# Fitting a nanobody to a DUF721 domain-containing protein

The surface this nanobody covers on its target, a DUF721 domain-containing protein, combines a helix rich in hydrophobic side chains with a neighbouring strand. All structures and outcomes here are computed predictions, not laboratory measurements.

Target sequence: MQGMRDLLKKELGRSLQGLSELDRLQAAWPVACGRQLAERARITAFESGTVQIEAEDNVWLAQLLSMRAMLEVELAKIAAVKLSGIHFYLKSFRGDR

Starting nanobody: EVQLLESGGGEVQPGGSLRLSCAASGFDFSRYIMSWYRQAPGKQREWVSTIDKDGKTAYAESVKGRFTISRDNAKNTLYLQMSSLRAEDTAVYYCAKIDFSGGSGGQVEKFEIYWGQGTLVTVKP

Predicted complex (target, then binder):
Amino acid sequence: MQGMRDLLKKELGRSLQGLSELDRLQAAWPVACGRQLAERARITAFESGTVQIEAEDNVWLAQLLSMRAMLEVELAKIAAVKLSGIHFYLKSFRGDR
Amino acid sequence: EVQLLESGGGEVQPGGSLRLSCAASGFDFSRYIMSWYRQAPGKQREWVSTIDKDGKTAYAESVKGRFTISRDNAKNTLYLQMSSLRAEDTAVYYCAKIDFSGGSGGQVEKFEIYWGQGTLVTVKP
């Protein structure tokens, strides 16, 4: 019984240690910005300390831009990732094709 | 010299309605995203609603279904129709001009918010 509990803790630790910086940031995103904004924007990349965030349209982009400083602090804290900045861009409804 | 002048605030009973107006000048109103924000005593300023140049809207969850943002580009005026008002809606309401520009692919290169002076809405118990 003791060995099984230790094994489970080690597997959880390995899962967390196995997460890339991008994966940690993506997991932190709904917590940092809230459910409403997480449905309208997603983290698409992490490059040289900068998070790339795709917003659904201009109205949600405007709200995200107003929160940039707060999001930078919260994402870095929750994801345990050092950030140099956040870049926002618009989703093309068909531009990913 | 962006100028934003809010009006229409006042005291109202719970369940009541108010319509806020924001007269804009000093810029081409029809080309810009406009927003309403509010700040309750002792709290940080919070987003209420945004309307883009094409009339697409978004609302904070706390006001969705009760508030309606609109614009009249011919009158350079932004509106917020508030209904079913609650005590937690008591705040100073600010009109905001959202100024940003992007390069290829929509990446933002510049971002600024210009604020009005605010209008007080008080919902009495």
């Amino acid at each position: 019984m003791q060995g099984m509990r230790d094994l489970l803790k080690k597997e959880l630790g390995r899962s967390l240690q196995g997460l890339s910086e991008l994966d940690r940031l993506q997991a932190a995103w709904p917590v940092a910005c809230g459910r409403q904004l997480a449905e309208r924007a997603r983290i698409t990349a992490f490059e040289s300390g900068t998070v790339q965030i795709e917003a659904e349209d201009n109205v949600w982009l405007a709200q995200l831009l107003s929160m940039r400083a707060m999001l930078e602090v919260e994402l870095a804290k929750i994801a345990a990732v050092k950030l140099s900045g956040i870049h926002f861009y618009l989703k093309s409804f068909r531009g990913d094709r | 010299e962006v100028q934003l002048l809010e009006s229409g605030g006042g005291e109202v009973q719970p369940g009541g309605s108010l319509r806020l107006s924001c007269a804009a000048s000093g810029f081409d109103f029809s080309r810009y995203i406009m927003s309403w924000y509010r700040q309750a005593p002792g709290k940080q300023r919070e987003w209420v609603s945004t309307i883009d140049k094409d009339g697409k809207t978004a609302y904070a969850e706390s006001v969705k279904g009760r508030f309606t943002i609109s614009r009249d580009n011919a009158k350079n005026t932004l509106y917020l129709q508030m209904s079913s008002l609650r005590a937690e809606d008591t705040a100073v309401y600010y009109c905001a001009k959202i100024d940003f520009s992007g390069g290829s692919g929509g990446q933002v290169e510049k971002f600024e918010i210009y604020w009005g002076q605010g209008t007080l809405v008080t919902v009495k118990p």

Numbering runs sequentially along each chain. Residues belong to the binder unless marked as the target's.

Initially, the CDR2 loop covers target Asp57, Val59 and Trp60, while framework Trp47 rests against target Trp60 and Gln63. CDR3 covers target Leu61 and Leu65 and pairs with the strand at target Phe88. Each step is compared with the parent, the best design so far.

## Step 1

True or false: relative to the parent, Asp52Ser, Lys56Arg and Ala58Val would favor binding.

Prediction: False; they would strongly disfavor it.

In the parent, Lys56 forms a salt bridge with target Asp57, Asp52 touches target Val59, and Ala58 meets target Val59 and Trp60. The variant cannot be placed reliably, and the blame cannot be divided among these CDR2 edits.

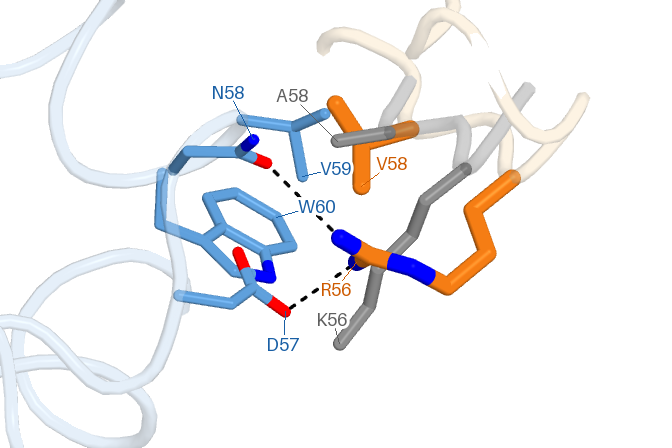
Lys56Arg and Ala58Val near target Asp57, Val59 and Trp60, with old side chains gray, new ones orange and target residues blue. Throughout, dashed lines are the polar contacts of just the one model drawn; the discussion ignores those that don't recur across predictions.

## Step 2

True or false: compared with the parent, Gly105Ser changes binding very little.

Prediction: True.

This CDR3 glycine grazes target Tyr89 and Leu90, and serine only grazes target Phe93, although Lys56 gains contact with target Val59. A small polar group seems to matter little at this fringe. The parent stays.

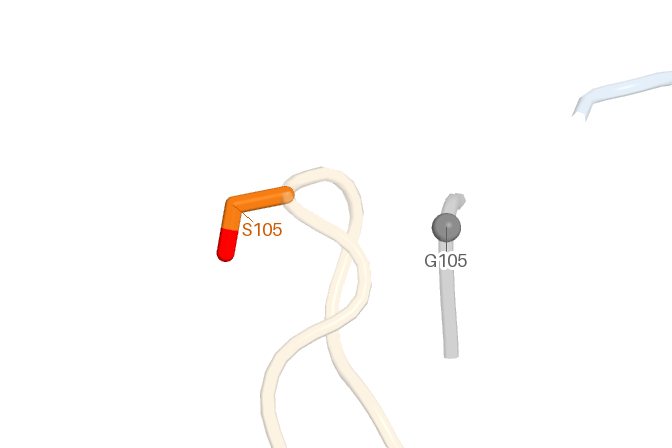
Gly105Ser, with the old binder laid onto the new pose and no target residue near enough to draw.

## Step 3

Is the Ile98Phe variant predicted to improve on the parent?

Prediction: No, it is roughly equal.

In CDR3, Ile98 hardly reaches target Ala62, whereas the larger ring rests against it. That extra contact brings no clear benefit, and the edit is set aside.

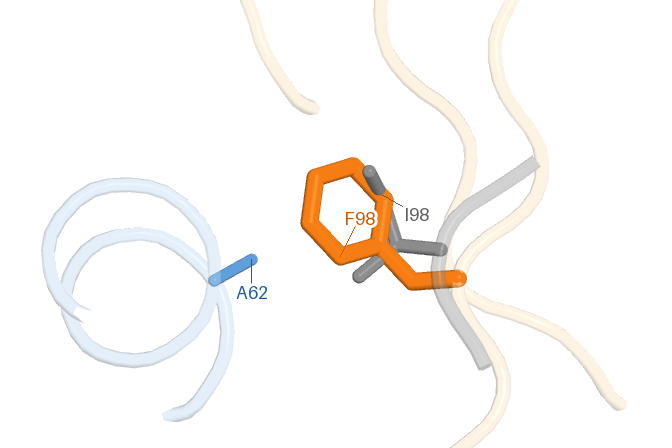
Ile98Phe beside target Ala62.

## Step 4

If the parent acquires Asp52Gln, which way would binding move?

Prediction: Sharply downward, most likely.

Asp52 lies against target Val59, and with glutamine no dependable binding arrangement emerges. This CDR2 site may need a short side chain, a negative charge or both, which would also fit the result with serine in step 1.

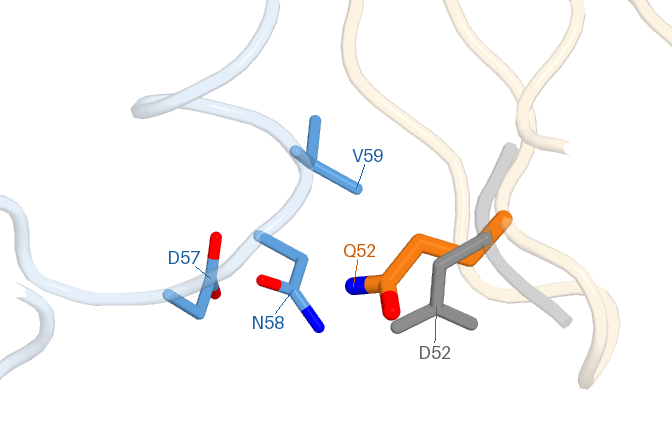
Asp52Gln near target Asp57, Asn58 and Val59.

## Step 5

True or false: Ile33Leu, Phe100Val and Gln107Leu together would favor binding.

Prediction: False; binding would be about the same.

In CDR1, Leu33 preserves the contact with target Asn58. Position 100 leaves target Asn58, Leu61, Ala62 and Leu65 for target Phe93. Position 107 trades a hydrogen bond to target His87 for packing against target His87 and Tyr89. Gains and losses may cancel, and the parent stays.

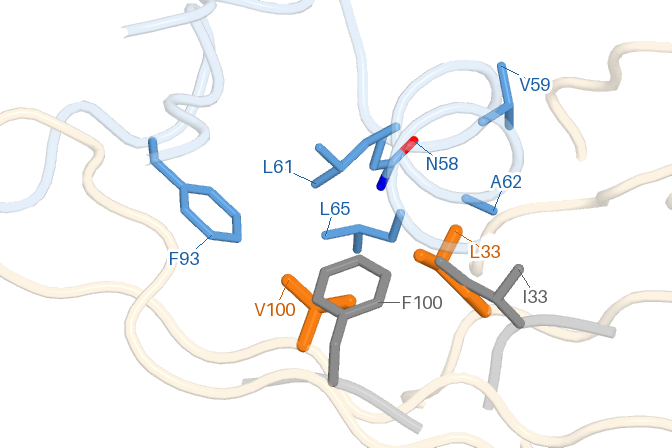
Phe100Val and Ile33Leu with target Asn58, Leu61, Ala62, Leu65 and Phe93.

## Step 6

True or false: Thr57Trp makes little difference to binding.

Prediction: True.

Threonine and tryptophan both merely brush target Val59 from CDR2. The large ring apparently finds no surface to cover, so it is not kept.

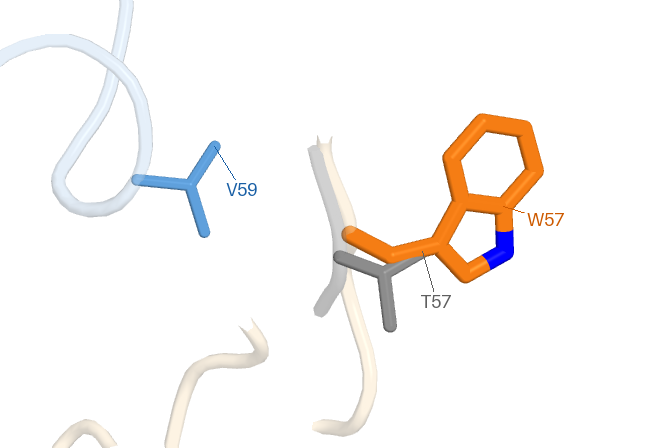
Thr57Trp beside target Val59.

## Step 7

Would a variant with Ala58Tyr, Gly106Phe and Val108Phe be an improvement?

Prediction: No, a long step backward.

The parent's Val108 sits against target Leu61 and Leu65 and makes a backbone hydrogen bond with target Phe88. Gly106 skims the strand, and Ala58 meets the helix. The variant has no convincing docked position. Aromatic rings might crowd the strand pairing, but no edit is tested alone.

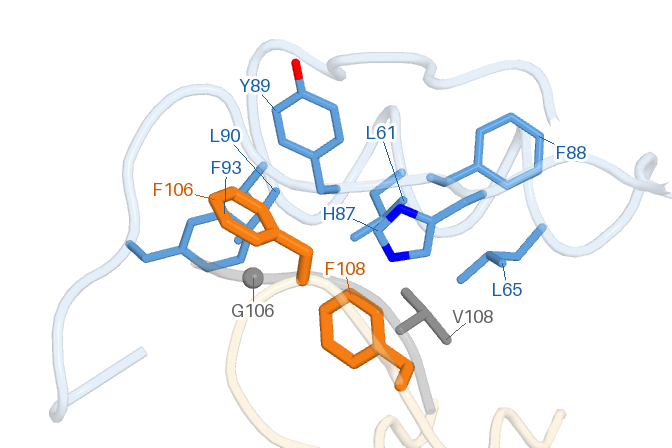
Val108Phe and Gly106Phe near target Leu61, Leu65, Phe88 and Leu90.

## Step 8

Suppose the parent gains Gly105Trp, Val108Trp and Phe111Trp: where would binding go?

Prediction: Far downward, most likely.

Gly105 is peripheral, but Val108 and Phe111 both cover target Leu65. With three tryptophans in CDR3, the complex is no longer modelled with confidence. Overfilling an occupied patch is a plausible cause.

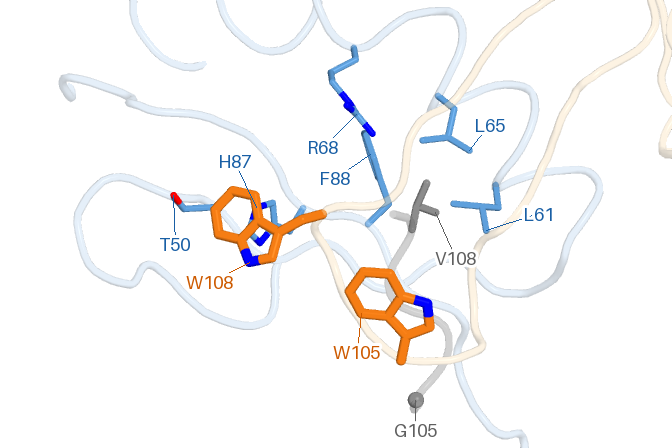
Val108Trp and Gly105Trp laid onto the earlier design's pose, near target Leu61, Leu65, Arg68 and Phe88.

## Step 9

True or false: relative to the parent, Gly102Leu would favor binding.

Prediction: True.

Gly102 has no lasting contact, while leucine reaches target Leu90 and Phe93. Gly106 also gains a backbone hydrogen bond with target Leu90. The new side chain probably buries hydrophobic surface and helps CDR3 settle along the strand. This variant becomes the parent.

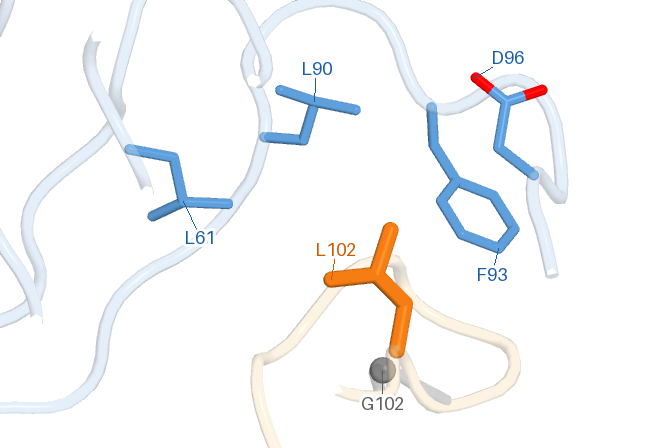
Gly102Leu with target Leu61, Leu90, Phe93 and Asp96.

## Step 10

True or false: Ala58Phe, Ser104Tyr and Gly106Ile change binding very little.

Prediction: False; binding deteriorates greatly.

In the parent, Ala58 meets the helix, Ser104 brushes target Phe93, and Gly106 bonds to the backbone of target Leu90. The variant finds no reliable fit. Branched isoleucine may resist a backbone shape that glycine allows, though the other edits could contribute.

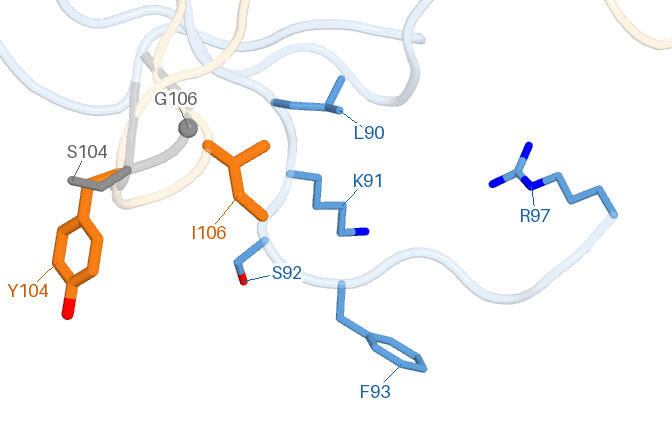
Gly106Ile and Ser104Tyr near target Leu90, Lys91, Ser92 and Phe93.

## Step 11

With Leu102 in place, is Ile98Phe predicted to be an improvement?

Prediction: No, the two are about level.

Where isoleucine grazes target Ala62, phenylalanine lies against target Ala62 and Ser66. Ile113 also gains contact with target Ser66, while Phe100 loses target Asn58. The exchange appears even, and the parent stays.

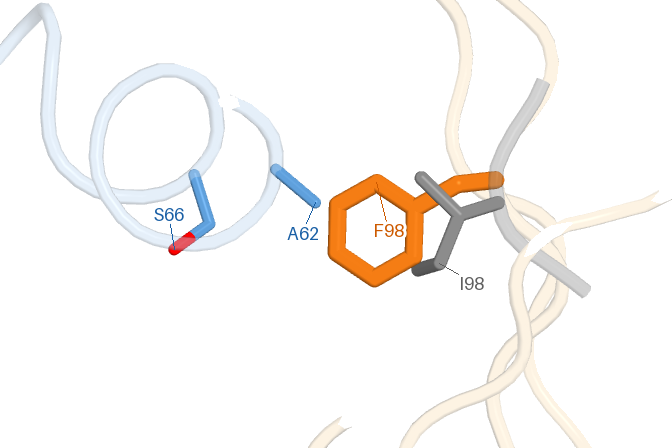
Ile98Phe beside target Ala62 and Ser66.

## Step 12

If the parent takes on Ile113His, which direction would binding move?

Prediction: Downward, most likely.

At the end of CDR3, histidine presses on target Ser66, which isoleucine only skims. The contacts do not explain the decline. Perhaps the hydrophobic isoleucine supports the loop better.

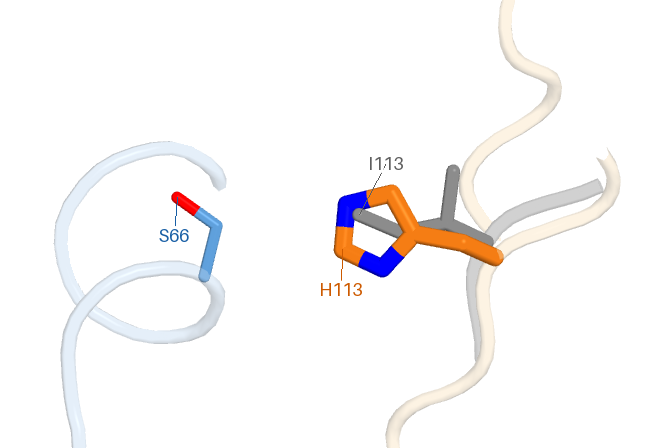
Ile113His beside target Ser66.

## Step 13

True or false: Ala58Trp would favor binding to the target.

Prediction: False; binding would be essentially unaffected.

Like alanine, tryptophan contacts target Val59 and Trp60. Ile33, Asp52 and Lys56 lose packing while Phe111 and Ile113 gain some. The edit is not kept, but it suggests that bulk at position 58 cannot by itself explain steps 1, 7 and 10.

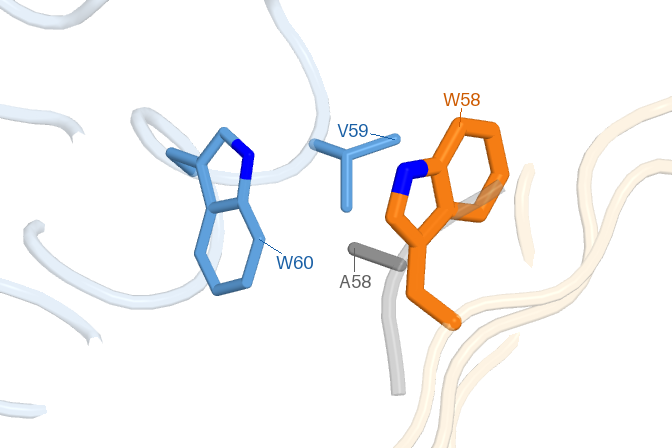
Ala58Trp beside target Val59 and Trp60.

## Step 14

True or false: compared with the parent, Phe100Ile hardly changes binding.

Prediction: False; binding improves.

Isoleucine gives up target Asn58 but retains target Leu61, Ala62 and Leu65. Elsewhere, Lys56 settles against target Val59, and Glu61 against target Gln36. Isoleucine may fit this hydrophobic helix face more neatly than a ring, while reaching residues that the shorter valine leaves in the step 5 combination. The edit is carried forward.

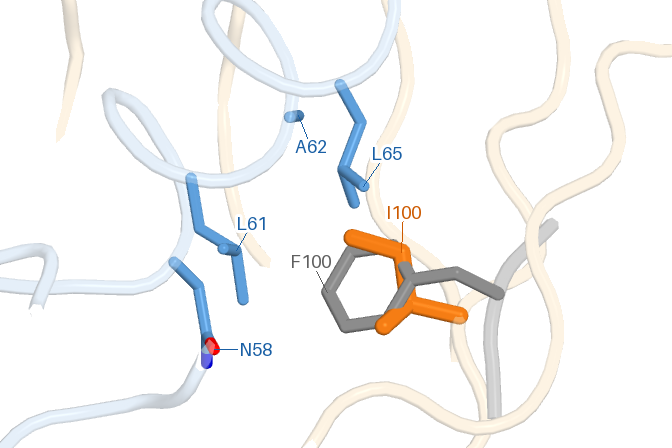
Phe100Ile with target Asn58, Leu61, Ala62 and Leu65.

## Step 15

Is the Thr50Lys variant expected to improve on the parent?

Prediction: No, it is a major step backward.

Thr50 in CDR2 sits against target Val59, and with lysine the nanobody cannot be docked with any certainty. A long, charged side chain is probably hard to bury against this nonpolar spot.

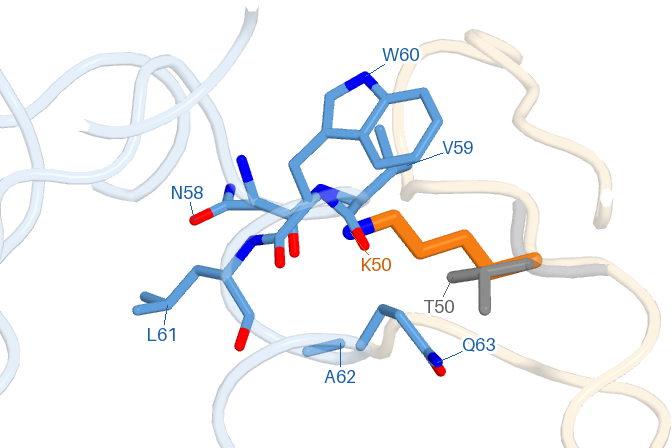
Thr50Lys laid onto the earlier design's pose, near target Val59, Trp60, Ala62 and Gln63.

## Step 16

Were the parent to acquire Gly105Ser, Gln107Arg and Phe111Pro, which way would binding move?

Prediction: Downward, most likely.

Ser105 remains peripheral. Gln107 only skims the strand in this parent, whereas arginine hydrogen-bonds to target His87 and lies against it and target Tyr89. Pro111 keeps target Leu65 but loses target Ser66, and Ile100 loses target Ala62. Proline may cost more, in coverage or loop shape, than arginine adds, though its effect is not isolated.

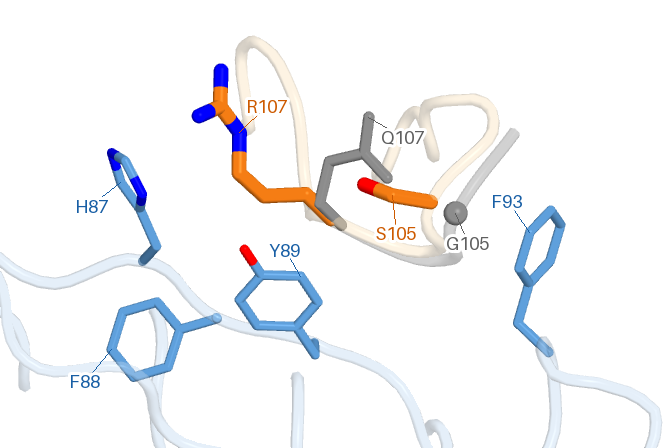
Gln107Arg and Gly105Ser near target His87, Phe88, Tyr89 and Phe93.

## Step 17

True or false: Asp28Thr, Lys53Ser and Gly105Ser would favor binding.

Prediction: False; binding would stay much the same.

Asp28 in CDR1 has no steady partner, Lys53 in CDR2 grazes target Asp96, and Gly105 grazes target Phe93. None of the replacements holds a contact, consistent with positions outside the core interface. The parent stays.

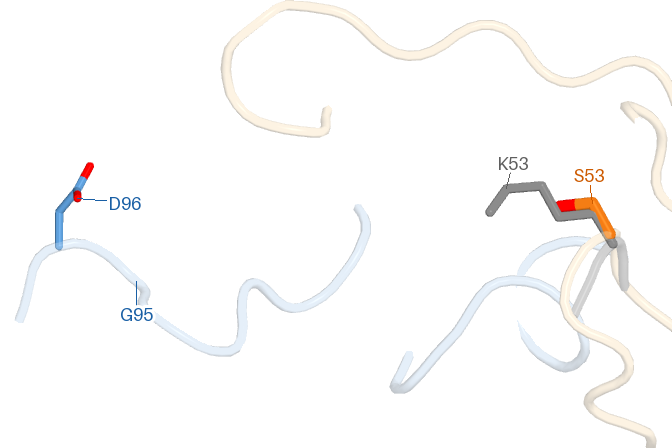
Lys53Ser near target Gly95 and Asp96.

## Step 18

True or false: Ile98Phe, Gly105Ser and Gln107Arg change binding very little.

Prediction: False; binding improves.

All three old residues touch the target only lightly. Phe98 now rests on target Ala62 and Ser66, while Ser105 stays marginal. Arg107 hydrogen-bonds to target His87 and lies against it and target Tyr89, rings that suit arginine's flat, charged end. Framework Tyr37 gains a hydrogen bond to target Gln63, and Phe111 shifts from target Ser66 to target Arg68.

Ile98Phe and Gly105Ser are each neutral in earlier parents, and Gln107Arg is never tried alone, so the gain may depend on the combination. All three are carried forward.

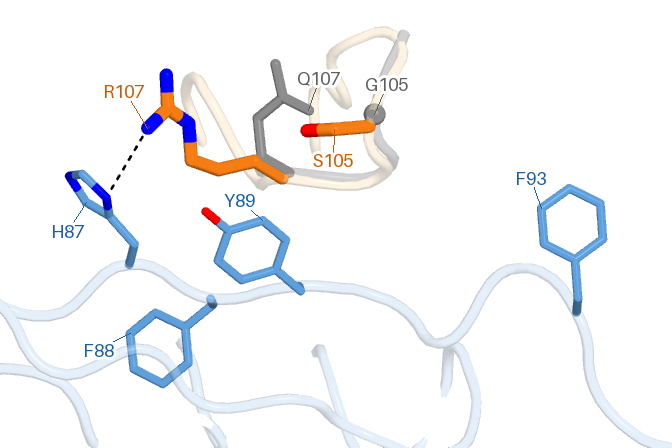
Gln107Arg and Gly105Ser with target His87, Phe88, Tyr89 and Phe93.

## Step 19

Would Thr50Met, Val108Ile and Phe111Leu together improve on the parent?

Prediction: No, they are a large step backward.

In the parent, Thr50 meets target Val59, Val108 nestles among target Leu61, Leu65 and Phe88, and Phe111 covers target Leu65 and Arg68. The variant yields no trustworthy complex. All the replacements are hydrophobic, so shape probably matters at one or more of these sites.

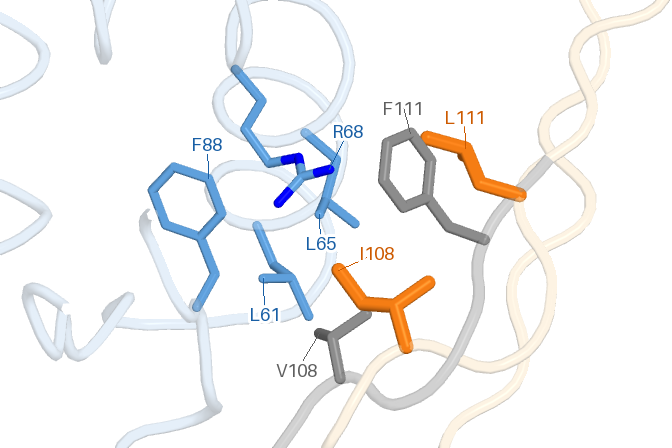
Val108Ile and Phe111Leu near target Leu61, Leu65, Arg68 and Phe88.

## Which design comes out best?

The step 18 design is best overall, carrying Ile98Phe, Phe100Ile, Gly102Leu, Gly105Ser and Gln107Arg. It is predicted to be far better than the start, with a confidently modelled interface.

Final nanobody: EVQLLESGGGEVQPGGSLRLSCAASGFDFSRYIMSWYRQAPGKQREWVSTIDKDGKTAYAESVKGRFTISRDNAKNTLYLQMSSLRAEDTAVYYCAKFDISLGSSGRVEKFEIYWGQGTLVTVKP

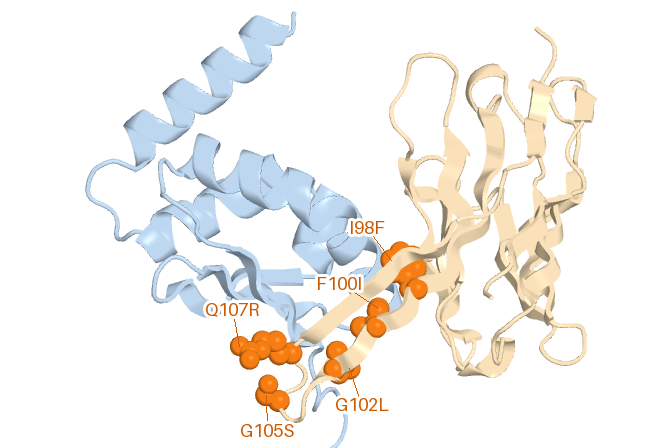
The whole final complex, with the target pale blue, the binder pale orange and side chains that differ from the start as orange spheres.

## What does this target want from a binder?

The predictions favor a CDR3 that joins the helix to the strand with medium-sized hydrophobic side chains. The clearest evidence is for Ile100 on target Leu61 and Leu65, and Leu102 on target Leu90. Val108 and Phe111 complete this patch, while Gly106 and Val108 pair with the strand's backbone. An aromatic residue at 98 and arginine at 107 are favored as a set with Ser105.

At the start of the helix, the predictions favor keeping compact Thr50 and Asp52 against target Val59. The best design also retains Trp47 on target Trp60 and Gln63, and the salt bridge from Lys56 to target Asp57.

They argue against lysine at 50, glutamine at 52 and histidine at 113. Enlarging Gly106 or Val108, or replacing Phe111, also looks risky, although that evidence comes only from combined edits. Tryptophan at 57 or 58 brings no predicted gain, so added size is worth seeking only where it covers target surface without displacing existing contacts.